Engineer: The target is a bacterial tRNA (uracil-5-)-methyltransferase family protein, possibly just one domain of it: MSADDIRALGAFDKFLIDPPREGALAVSKALADIAQSGEGPLPRRIVYVSCNPSTLARDAGLLVHEAGYRLKGAGVVNMFPHTSHVESIALFERD

The starting nanobody, numbered sequentially along its chain, is: QVQLVESGGGLVQAGGSLRLSCAASGYTDSILVMGWFRQAPGKEREGVAAMLWYGDYELYADSVKGRFTISRDKGKNTVYLQMDSLKPEDTATYYCAAFVAVSSSRFDWQWGQGTQVTVSS

Here is the predicted structure of the unmutated complex.
């Protein structure tokens, strides 16, 4: 998903990131590019669902430090405790 | 504080269907995920299905995929679990759960009281 694709979604309150194992680097960079250019609407809230803590931390860094979001909170969903599939959810917000 | 009230449980024959409902009230603005868990006697509580409240992300336990469908009506702050092709193994107490802010930086599950589903052969 490119910066132009994100701009085409328009202004909206919430945006879901549900990346593959490699994370959402392209989406996070696109959001940062839009924030730095000042030329498009950005979602006020991002919900990031991830099974990979390392990619979540990397993408969170971009969202917070380059796209102007605040990390409002995170938690572990842990619906299937007998498996290796542990999902985390993080909520990011900006003004 | 979120309050969760389940309904729709009951007795059904194998192969039958039930639809569970869970109405959320109170401070619902912090809900990120709504879901269903279940617990059979002598077993640990297990996740059944969950969905993002504001998106298209759904999770299902492998044992219910293709048979159960989670859905929502945001206007009523209600989540549903459509349970089709029920098996005796689906017999359990089903709990509605909401993944909500529990502090300034943490989210966790808050639970309803449960509704009984019994599937007879």
């Amino acid at each position: 998903m490119s910066a132009d694709d994100i701009r085409a979604l328009g202004a909206f309150d919430k945006f879901l990131i549900d990346p593959p194992r490699e994370g959402a680097l392209a989406v996070s960079k696109a959001l940062a590019d839009i924030a730095q250019s000042g030329e498009g609407p950005l979602p006020r809230r991002i919900v990031y669902v991830s099974c990979n803590p390392s990619t979540l931390a990397r993408d969170a860094g971009l969202l917070v430090h380059e796209a102007g979001y605040r990390l409002k909170g995170a938690g572990v969903v842990n619906m299937f405790p007998h498996t290796s599939h542990v999902e985390s959810i993080a909520l990011f917000e900006r003004d | 504080q979120v309050q969760l009230v389940e309904s729709g449980g009951g007795l059904v024959q194998a192969g039958g269907s039930l639809r569970l409902s869970c109405a959320a009230s109170g401070y619902t603005d912090s809900i990120l995920v709504m879901g269903w868990f279940r617990q059979a006697p002598g077993k640990e509580r297990e996740g059944v299905a969950a969905m993002l409240w504001y998106g298209d992300y759904e999770l299902y336990a492998d044992s219910v995929k293709g048979r159960f469908t989670i859905s929502r009506d945001k206007g009523k702050n209600t989540v549903y679990l459509q349970m089709d092709s029920l098996k005796p193994e689906d017999t359990a107490t089903y709990y509605c759960a909401a993944f909500v802010a529990v502090s300034s930086s943490r989210f966790d599950w808050q639970w309803g009281q449960g509704t009984q589903v019994t599937v007879s052969s």

Analyst: Every structure and change in binding here is a computer prediction, not a laboratory measurement.

Engineer: What happens with leucine 32 to glutamate in CDR1, plus serine 105 to asparagine and phenylalanine 107 to leucine in CDR3?

Analyst: Predicted binding is essentially unchanged, so the parent stays. Glu32 trades contact with the target's Ile89 for salt bridges to its Lys14 and Arg45. But the pose shifts, and binder positions 105 and 107 lose their backbone hydrogen bonds to target Ala74. These effects may cancel.

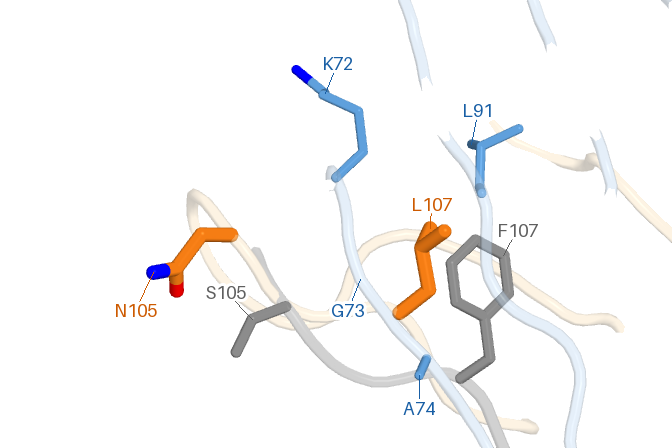
Phenylalanine 107 to leucine and serine 105 to asparagine near target Lys72, Gly73, Ala74 and Leu91, with old side chains gray, new ones orange and target residues blue. Dashes in these pictures mark polar contacts in a single prediction; some don't hold up in repeat predictions, and the text doesn't count them.

Engineer: How about alanine 50 to valine, in CDR2?

Analyst: It comes out behind in the prediction and is dropped. The parent's Ala50 sits against Met79 in a target loop, as does its framework residue Phe37. The mutant has no reliable placement, but a branched side chain plausibly crowds that methionine.

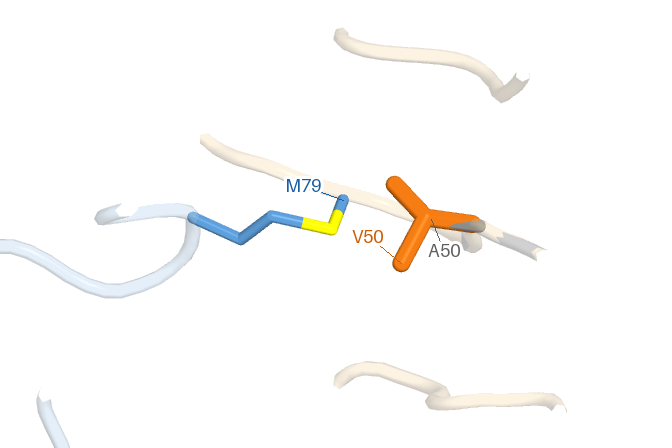
Alanine 50 to valine, overlaid on the parent's pose beside target Met79.

Engineer: And tyrosine 54 to leucine in CDR2, with phenylalanine 99 to tyrosine and phenylalanine 107 to methionine in CDR3?

Analyst: That is a predicted loss, so we keep the parent. There, Tyr54 touches target Lys14, Phe99 covers the target's Gly75, Val76, Val77 and Ile89, and Phe107 meets its Gly73, Ala74 and Leu91. A hydroxyl at 99 might suit that nonpolar patch poorly, but the mutant's pose is uncertain and no substitution can be singled out.

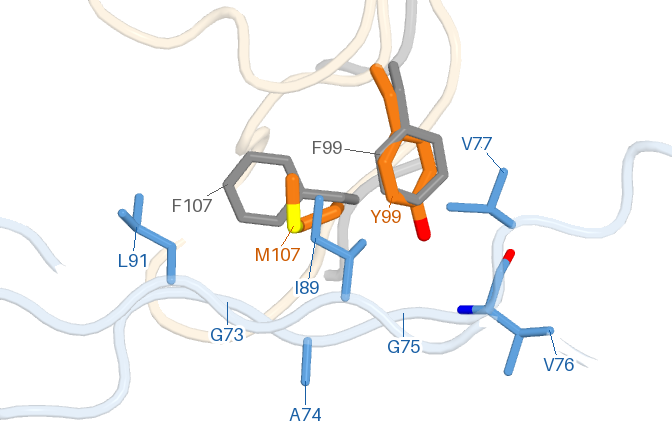
Phenylalanine 99 to tyrosine and phenylalanine 107 to methionine, with target Gly73 through Val77, Ile89 and Leu91.

Engineer: What about leucine 52 to glutamine and tyrosine 57 to histidine in CDR2, with phenylalanine 99 to serine?

Analyst: This mutant ranks lower and is set aside. The parent's Leu52 rests on target Leu16 and Val49, while its Tyr57 touches target Asp18 and Val49 and hydrogen-bonds to Glu87. No dependable complex emerges, perhaps because polar residues at 52 and 99 leave hydrophobic surface poorly covered.

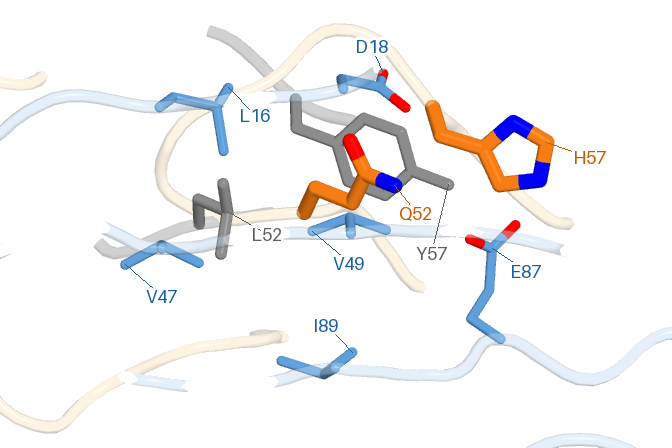
Leucine 52 to glutamine and tyrosine 57 to histidine near target Leu16, Asp18, Val49 and Glu87.

Engineer: Suppose we change only leucine 32 to tyrosine?

Analyst: Predicted binding is reduced, and the leucine stays. It lies against Ile89 on a target strand, where a long aromatic side chain may not fit. That remains a guess, since the mutant cannot be placed with confidence.

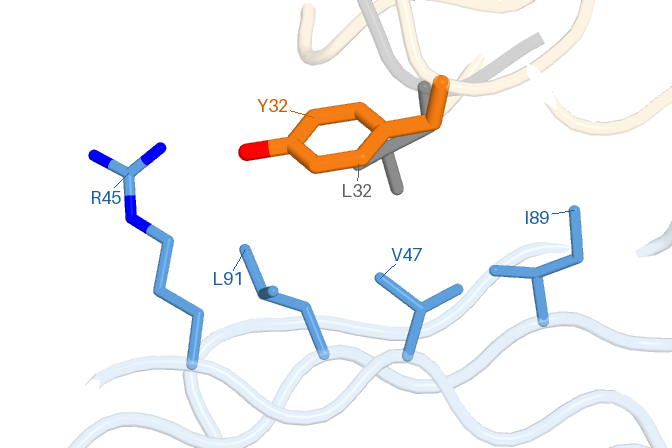
Leucine 32 to tyrosine among target Arg45, Val47, Ile89 and Leu91.

Engineer: What does tyrosine 57 to asparagine do?

Analyst: It comes out ahead in the prediction and becomes the parent. Asn57 gives up the ring's contact with target Val49 and its bond to Glu87, and instead hydrogen-bonds to Asp18. The binder's Tyr54 also reaches target Val47, and its Leu59 reaches Val86. Replacing the ring may let CDR2 settle more closely.

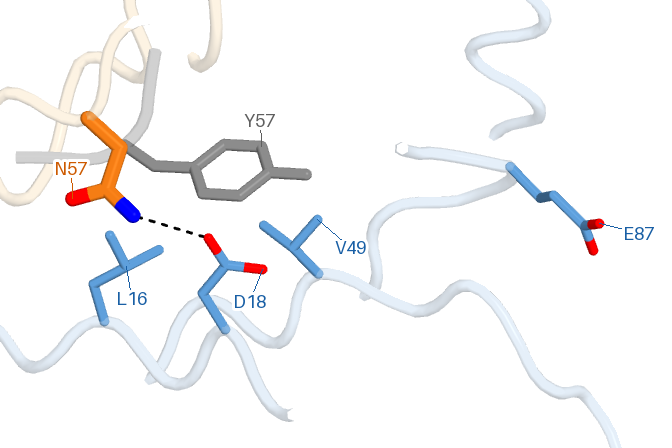
Tyrosine 57 to asparagine near target Leu16, Asp18, Val49 and Glu87.

Engineer: And leucine 52 to phenylalanine?

Analyst: The ranking hardly moves, so Leu52 is retained. Phenylalanine covers the same target residues, Leu16 and Val49, while the binder's Trp109 loses touch with target Met79. Either hydrophobic side chain seems to serve.

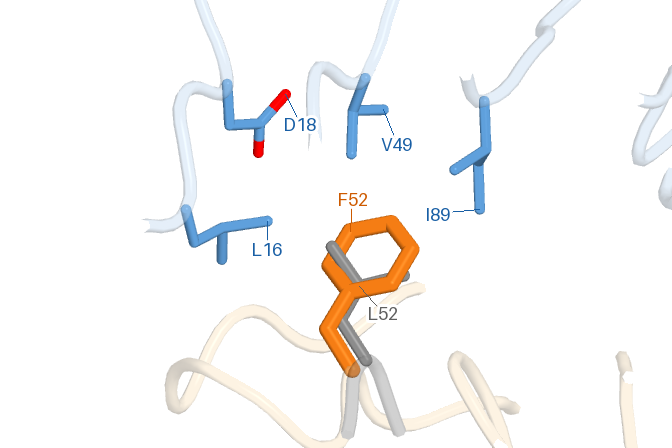
Leucine 52 to phenylalanine beside target Leu16, Asp18, Val49 and Ile89.

Engineer: How does leucine 32 to arginine fare with tyrosine 54 to tryptophan and glycine 55 to alanine?

Analyst: It falls far behind in the prediction and is discarded. The parent's Leu32 grazes target Val47 and Ile89, and its Gly55 skims Leu16. Its Tyr54 nestles among target Lys14, Leu16, Arg45 and Val47, hydrogen-bonding to the arginine. The mutant has no trustworthy pose. Added bulk, or a positive charge near Lys14 and Arg45, could be responsible.

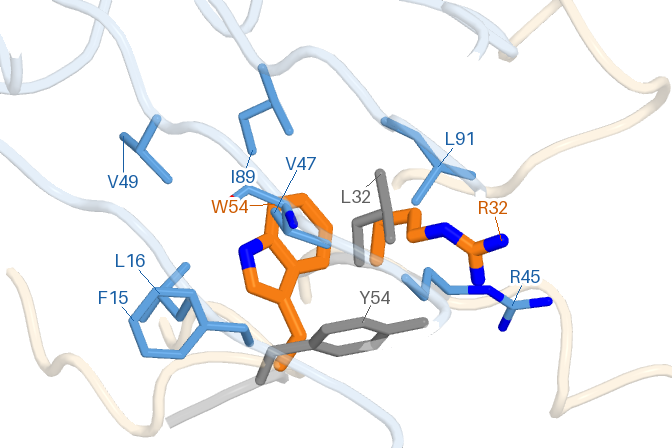
Tyrosine 54 to tryptophan and leucine 32 to arginine, overlaid on the parent's pose near target Leu16, Arg45, Val47 and Ile89.

Engineer: What about alanine 101 to leucine, in CDR3?

Analyst: Predicted binding is improved, and this is the new parent. Ala101 makes no consistent contact with the target, and Leu101 only brushes its Lys72. So light a touch does not explain the gain.

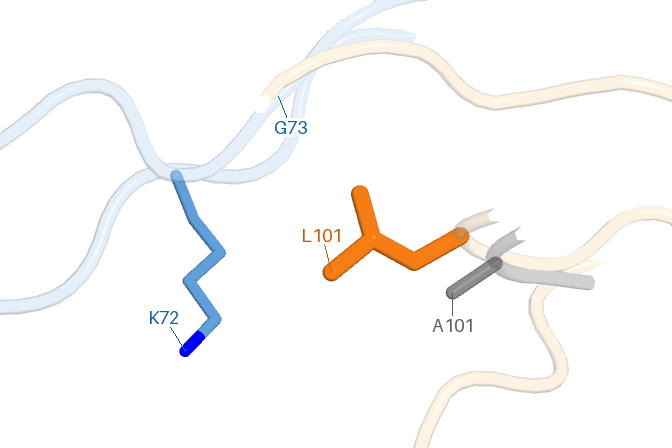
Alanine 101 to leucine near target Lys72 and Gly73.

Engineer: And serine 105 to glycine by itself?

Analyst: It ranks about level, leaving the parent in place. Gly105 keeps the hydrogen bond to target Ala74, which runs between backbones and needs no side chain. Elsewhere, framework Gly47 loses its backbone bond to target Met79.

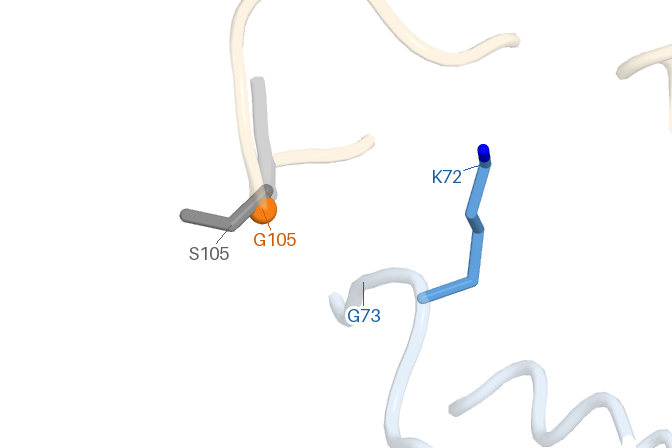
Serine 105 to glycine beside target Lys72 and Gly73.

Engineer: What about phenylalanine 107 to leucine alone?

Analyst: There is no clear predicted gain or loss, and it is not adopted. Leu107 preserves the backbone bond to target Ala74 and the contact with Gly73, but meets Ile89 instead of Leu91. That looks like an even exchange of hydrophobic partners.

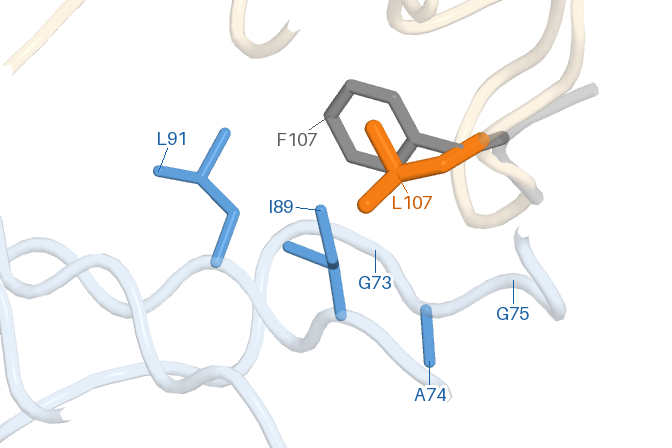
Phenylalanine 107 to leucine with target Gly73, Ala74, Ile89 and Leu91.

Engineer: Suppose we combine tyrosine 54 to leucine, serine 105 to glycine and phenylalanine 107 to leucine?

Analyst: Together they give a predicted gain, and all three carry forward. Leu54 loses the tyrosine's hydrogen bond to target Arg45 but adds contact with Phe15 and Leu16. Gly105 now bonds to the backbone of target Lys72 as well as Ala74, and Leu107 again meets Ile89. In CDR1, Asp29 gains salt bridges to target Lys14 and Arg45, and Leu32 reaches Leu91. Each CDR3 substitution is neutral alone, so the gain could come from Leu54 or from the combination.

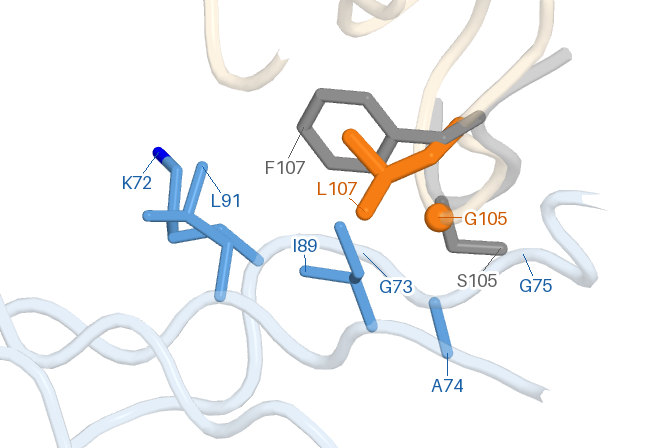
Phenylalanine 107 to leucine and serine 105 to glycine along target Lys72 through Gly75, near Ile89 and Leu91.

Engineer: How about leucine 52 to serine, leucine 54 to glycine and leucine 107 to aspartate?

Analyst: Predicted binding is sharply reduced, with no credible pose, so the leucines stay. In the parent, Leu52 covers target Val49, Leu54 covers Lys14 through Leu16 and Val47, and Leu107 reaches Ile89. Removing so much hydrophobic contact while putting a charge beside nonpolar surface is a likely cause, though each substitution's share is unknown.

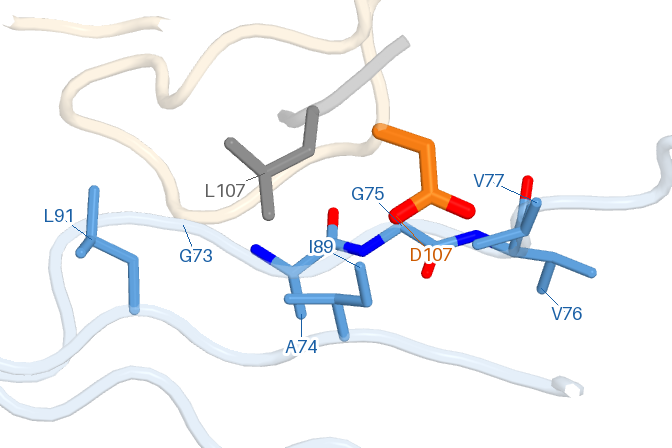
Leucine 107 to aspartate, overlaid on the parent's pose near target Gly73 through Val77, Ile89 and Leu91.

Engineer: And leucine 107 to tyrosine?

Analyst: The mutant ranks lower, and Leu107 remains. Tyrosine keeps the backbone bond to target Ala74 but touches Leu91 in place of Ile89. The binder's Asp29 also loses its salt bridges to target Lys14 and Arg45, suggesting that the ring disturbs how CDR1 sits.

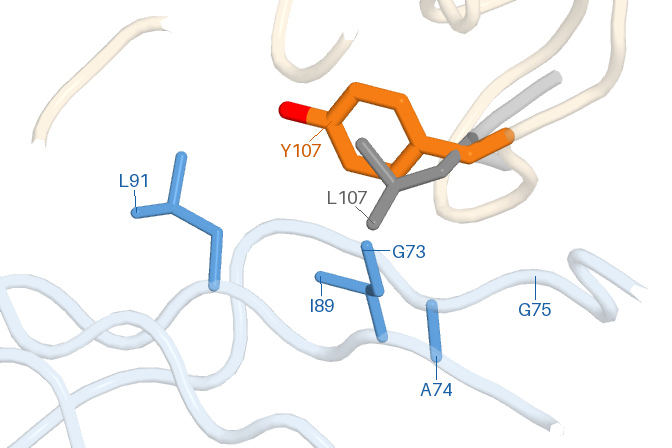
Leucine 107 to tyrosine with target Gly73, Ala74, Ile89 and Leu91.

Engineer: What happens in CDR2 with aspartate 56 to threonine, asparagine 57 to arginine and glutamate 58 to threonine?

Analyst: This set comes out ahead in the prediction and becomes the parent. Where Asn57 hydrogen-bonds to target Asp18, Arg57 forms salt bridges with both Asp18 and Glu87. Positions 56 and 58 have no persistent target contact before or after, though removing their negative charges could ease the approach to this acidic patch. The arginine is an appealing explanation, but it is not tested alone.

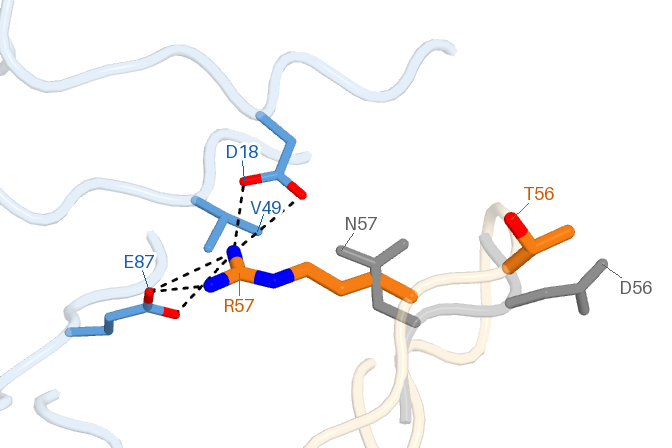
Asparagine 57 to arginine and aspartate 56 to threonine near target Asp18, Val49 and Glu87.

Engineer: What about returning leucine 107 to phenylalanine?

Analyst: That brings a large predicted loss, so the parent stands. Phe107 keeps the bond to target Ala74 and contact with Leu91 but misses Ile89. The binder's Leu32 switches from target Leu91 to Ile89, and its Gly105 loses the backbone bond to Lys72. Leucine and phenylalanine rank alike in an earlier parent, so the preference apparently depends on the substitutions made since.

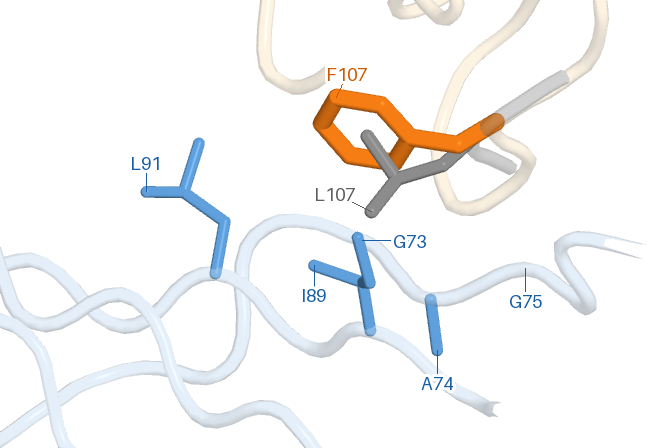
Leucine 107 to phenylalanine beside target Gly73, Ala74, Ile89 and Leu91.

Engineer: And phenylalanine 99 to asparagine?

Analyst: It ranks far lower and is not kept. Phe99 spans the target's Gly75, Val76, Val77 and Ile89, whereas Asn99 holds no stable contact. The binder also loses the salt bridge from Asp29 to target Arg45 and the bond from Gly105 to target Lys72. The ring appears to anchor the interface in a way a small amide cannot.

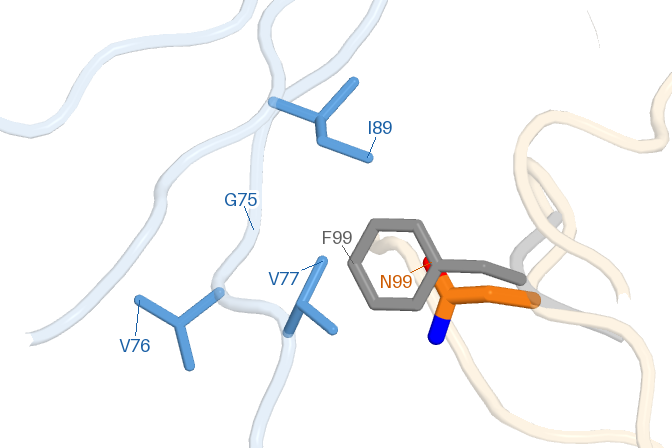
Phenylalanine 99 to asparagine facing target Gly75, Val76, Val77 and Ile89.

Engineer: How about leucine 32 to glycine, glycine 55 to phenylalanine and phenylalanine 99 to valine?

Analyst: Predicted binding is greatly reduced, and the parent is retained. Gly32 lets go of target Leu91, and Val99 reaches only Ile89. Phe55 spreads over target Lys14, Phe15, Leu16 and Val47, but the binder's Leu54 loses Leu16, its Arg57 loses Glu87, and its Gly105 loses Lys72. Shrinking residue 99 probably contributes, given the asparagine result, though this mutant cannot separate the effects.

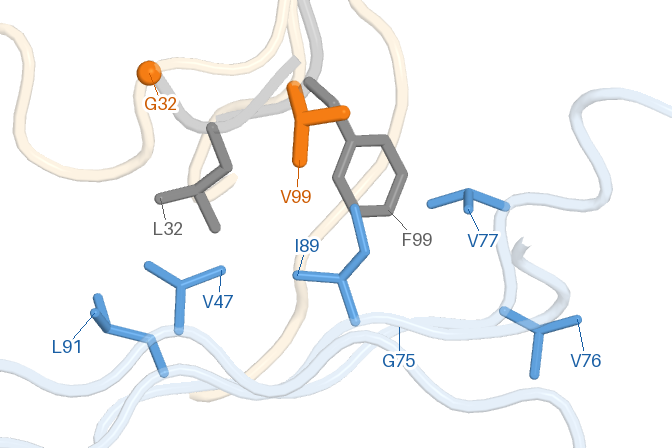
Phenylalanine 99 to valine and leucine 32 to glycine near target Val47, Gly75 through Val77, Ile89 and Leu91.

Engineer: Which design is best overall?

Analyst: The current parent, which ranks far higher than the start and has a confidently predicted interface. It carries Leu54, Thr56, Arg57, Thr58, Leu101, Gly105 and Leu107: QVQLVESGGGLVQAGGSLRLSCAASGYTDSILVMGWFRQAPGKEREGVAAMLWLGTRTLYADSVKGRFTISRDKGKNTVYLQMDSLKPEDTATYYCAAFVLVSSGRLDWQWGQGTQVTVSS

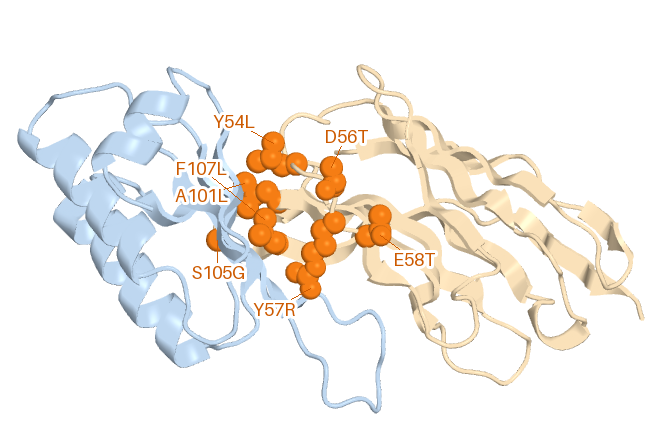
The final complex, with the target pale blue, the binder pale orange and side chains that differ from the start as orange spheres.

Engineer: What does this target want from a binder?

Analyst: The predictions favor hydrophobic cover for its strands, with complementary charges alongside. Binder Phe99 spans target Gly75 through Val77 and Ile89, while Leu107 and Leu32 meet Leu91. Leu52 and Leu54 cover target Lys14 through Leu16 and Val49, with phenylalanine tolerated at 52. Binder Gly105 and Leu107 pair with the target backbone at Lys72 and Ala74, and Leu101 is favored for unclear reasons.

The favored design also sets Arg57 against target Asp18 and Glu87, with neutral neighbors, and Asp29 against target Arg45. Its Phe37, Gly47, Ala50 and Trp109 gather around target Met79, while Ala61 meets Phe80.

The predictions argue against a small polar residue at binder position 99, valine at 50, tyrosine at 32, and stripping several hydrophobic side chains at once. With the other favored residues in place, they also disfavor an aromatic ring at 107.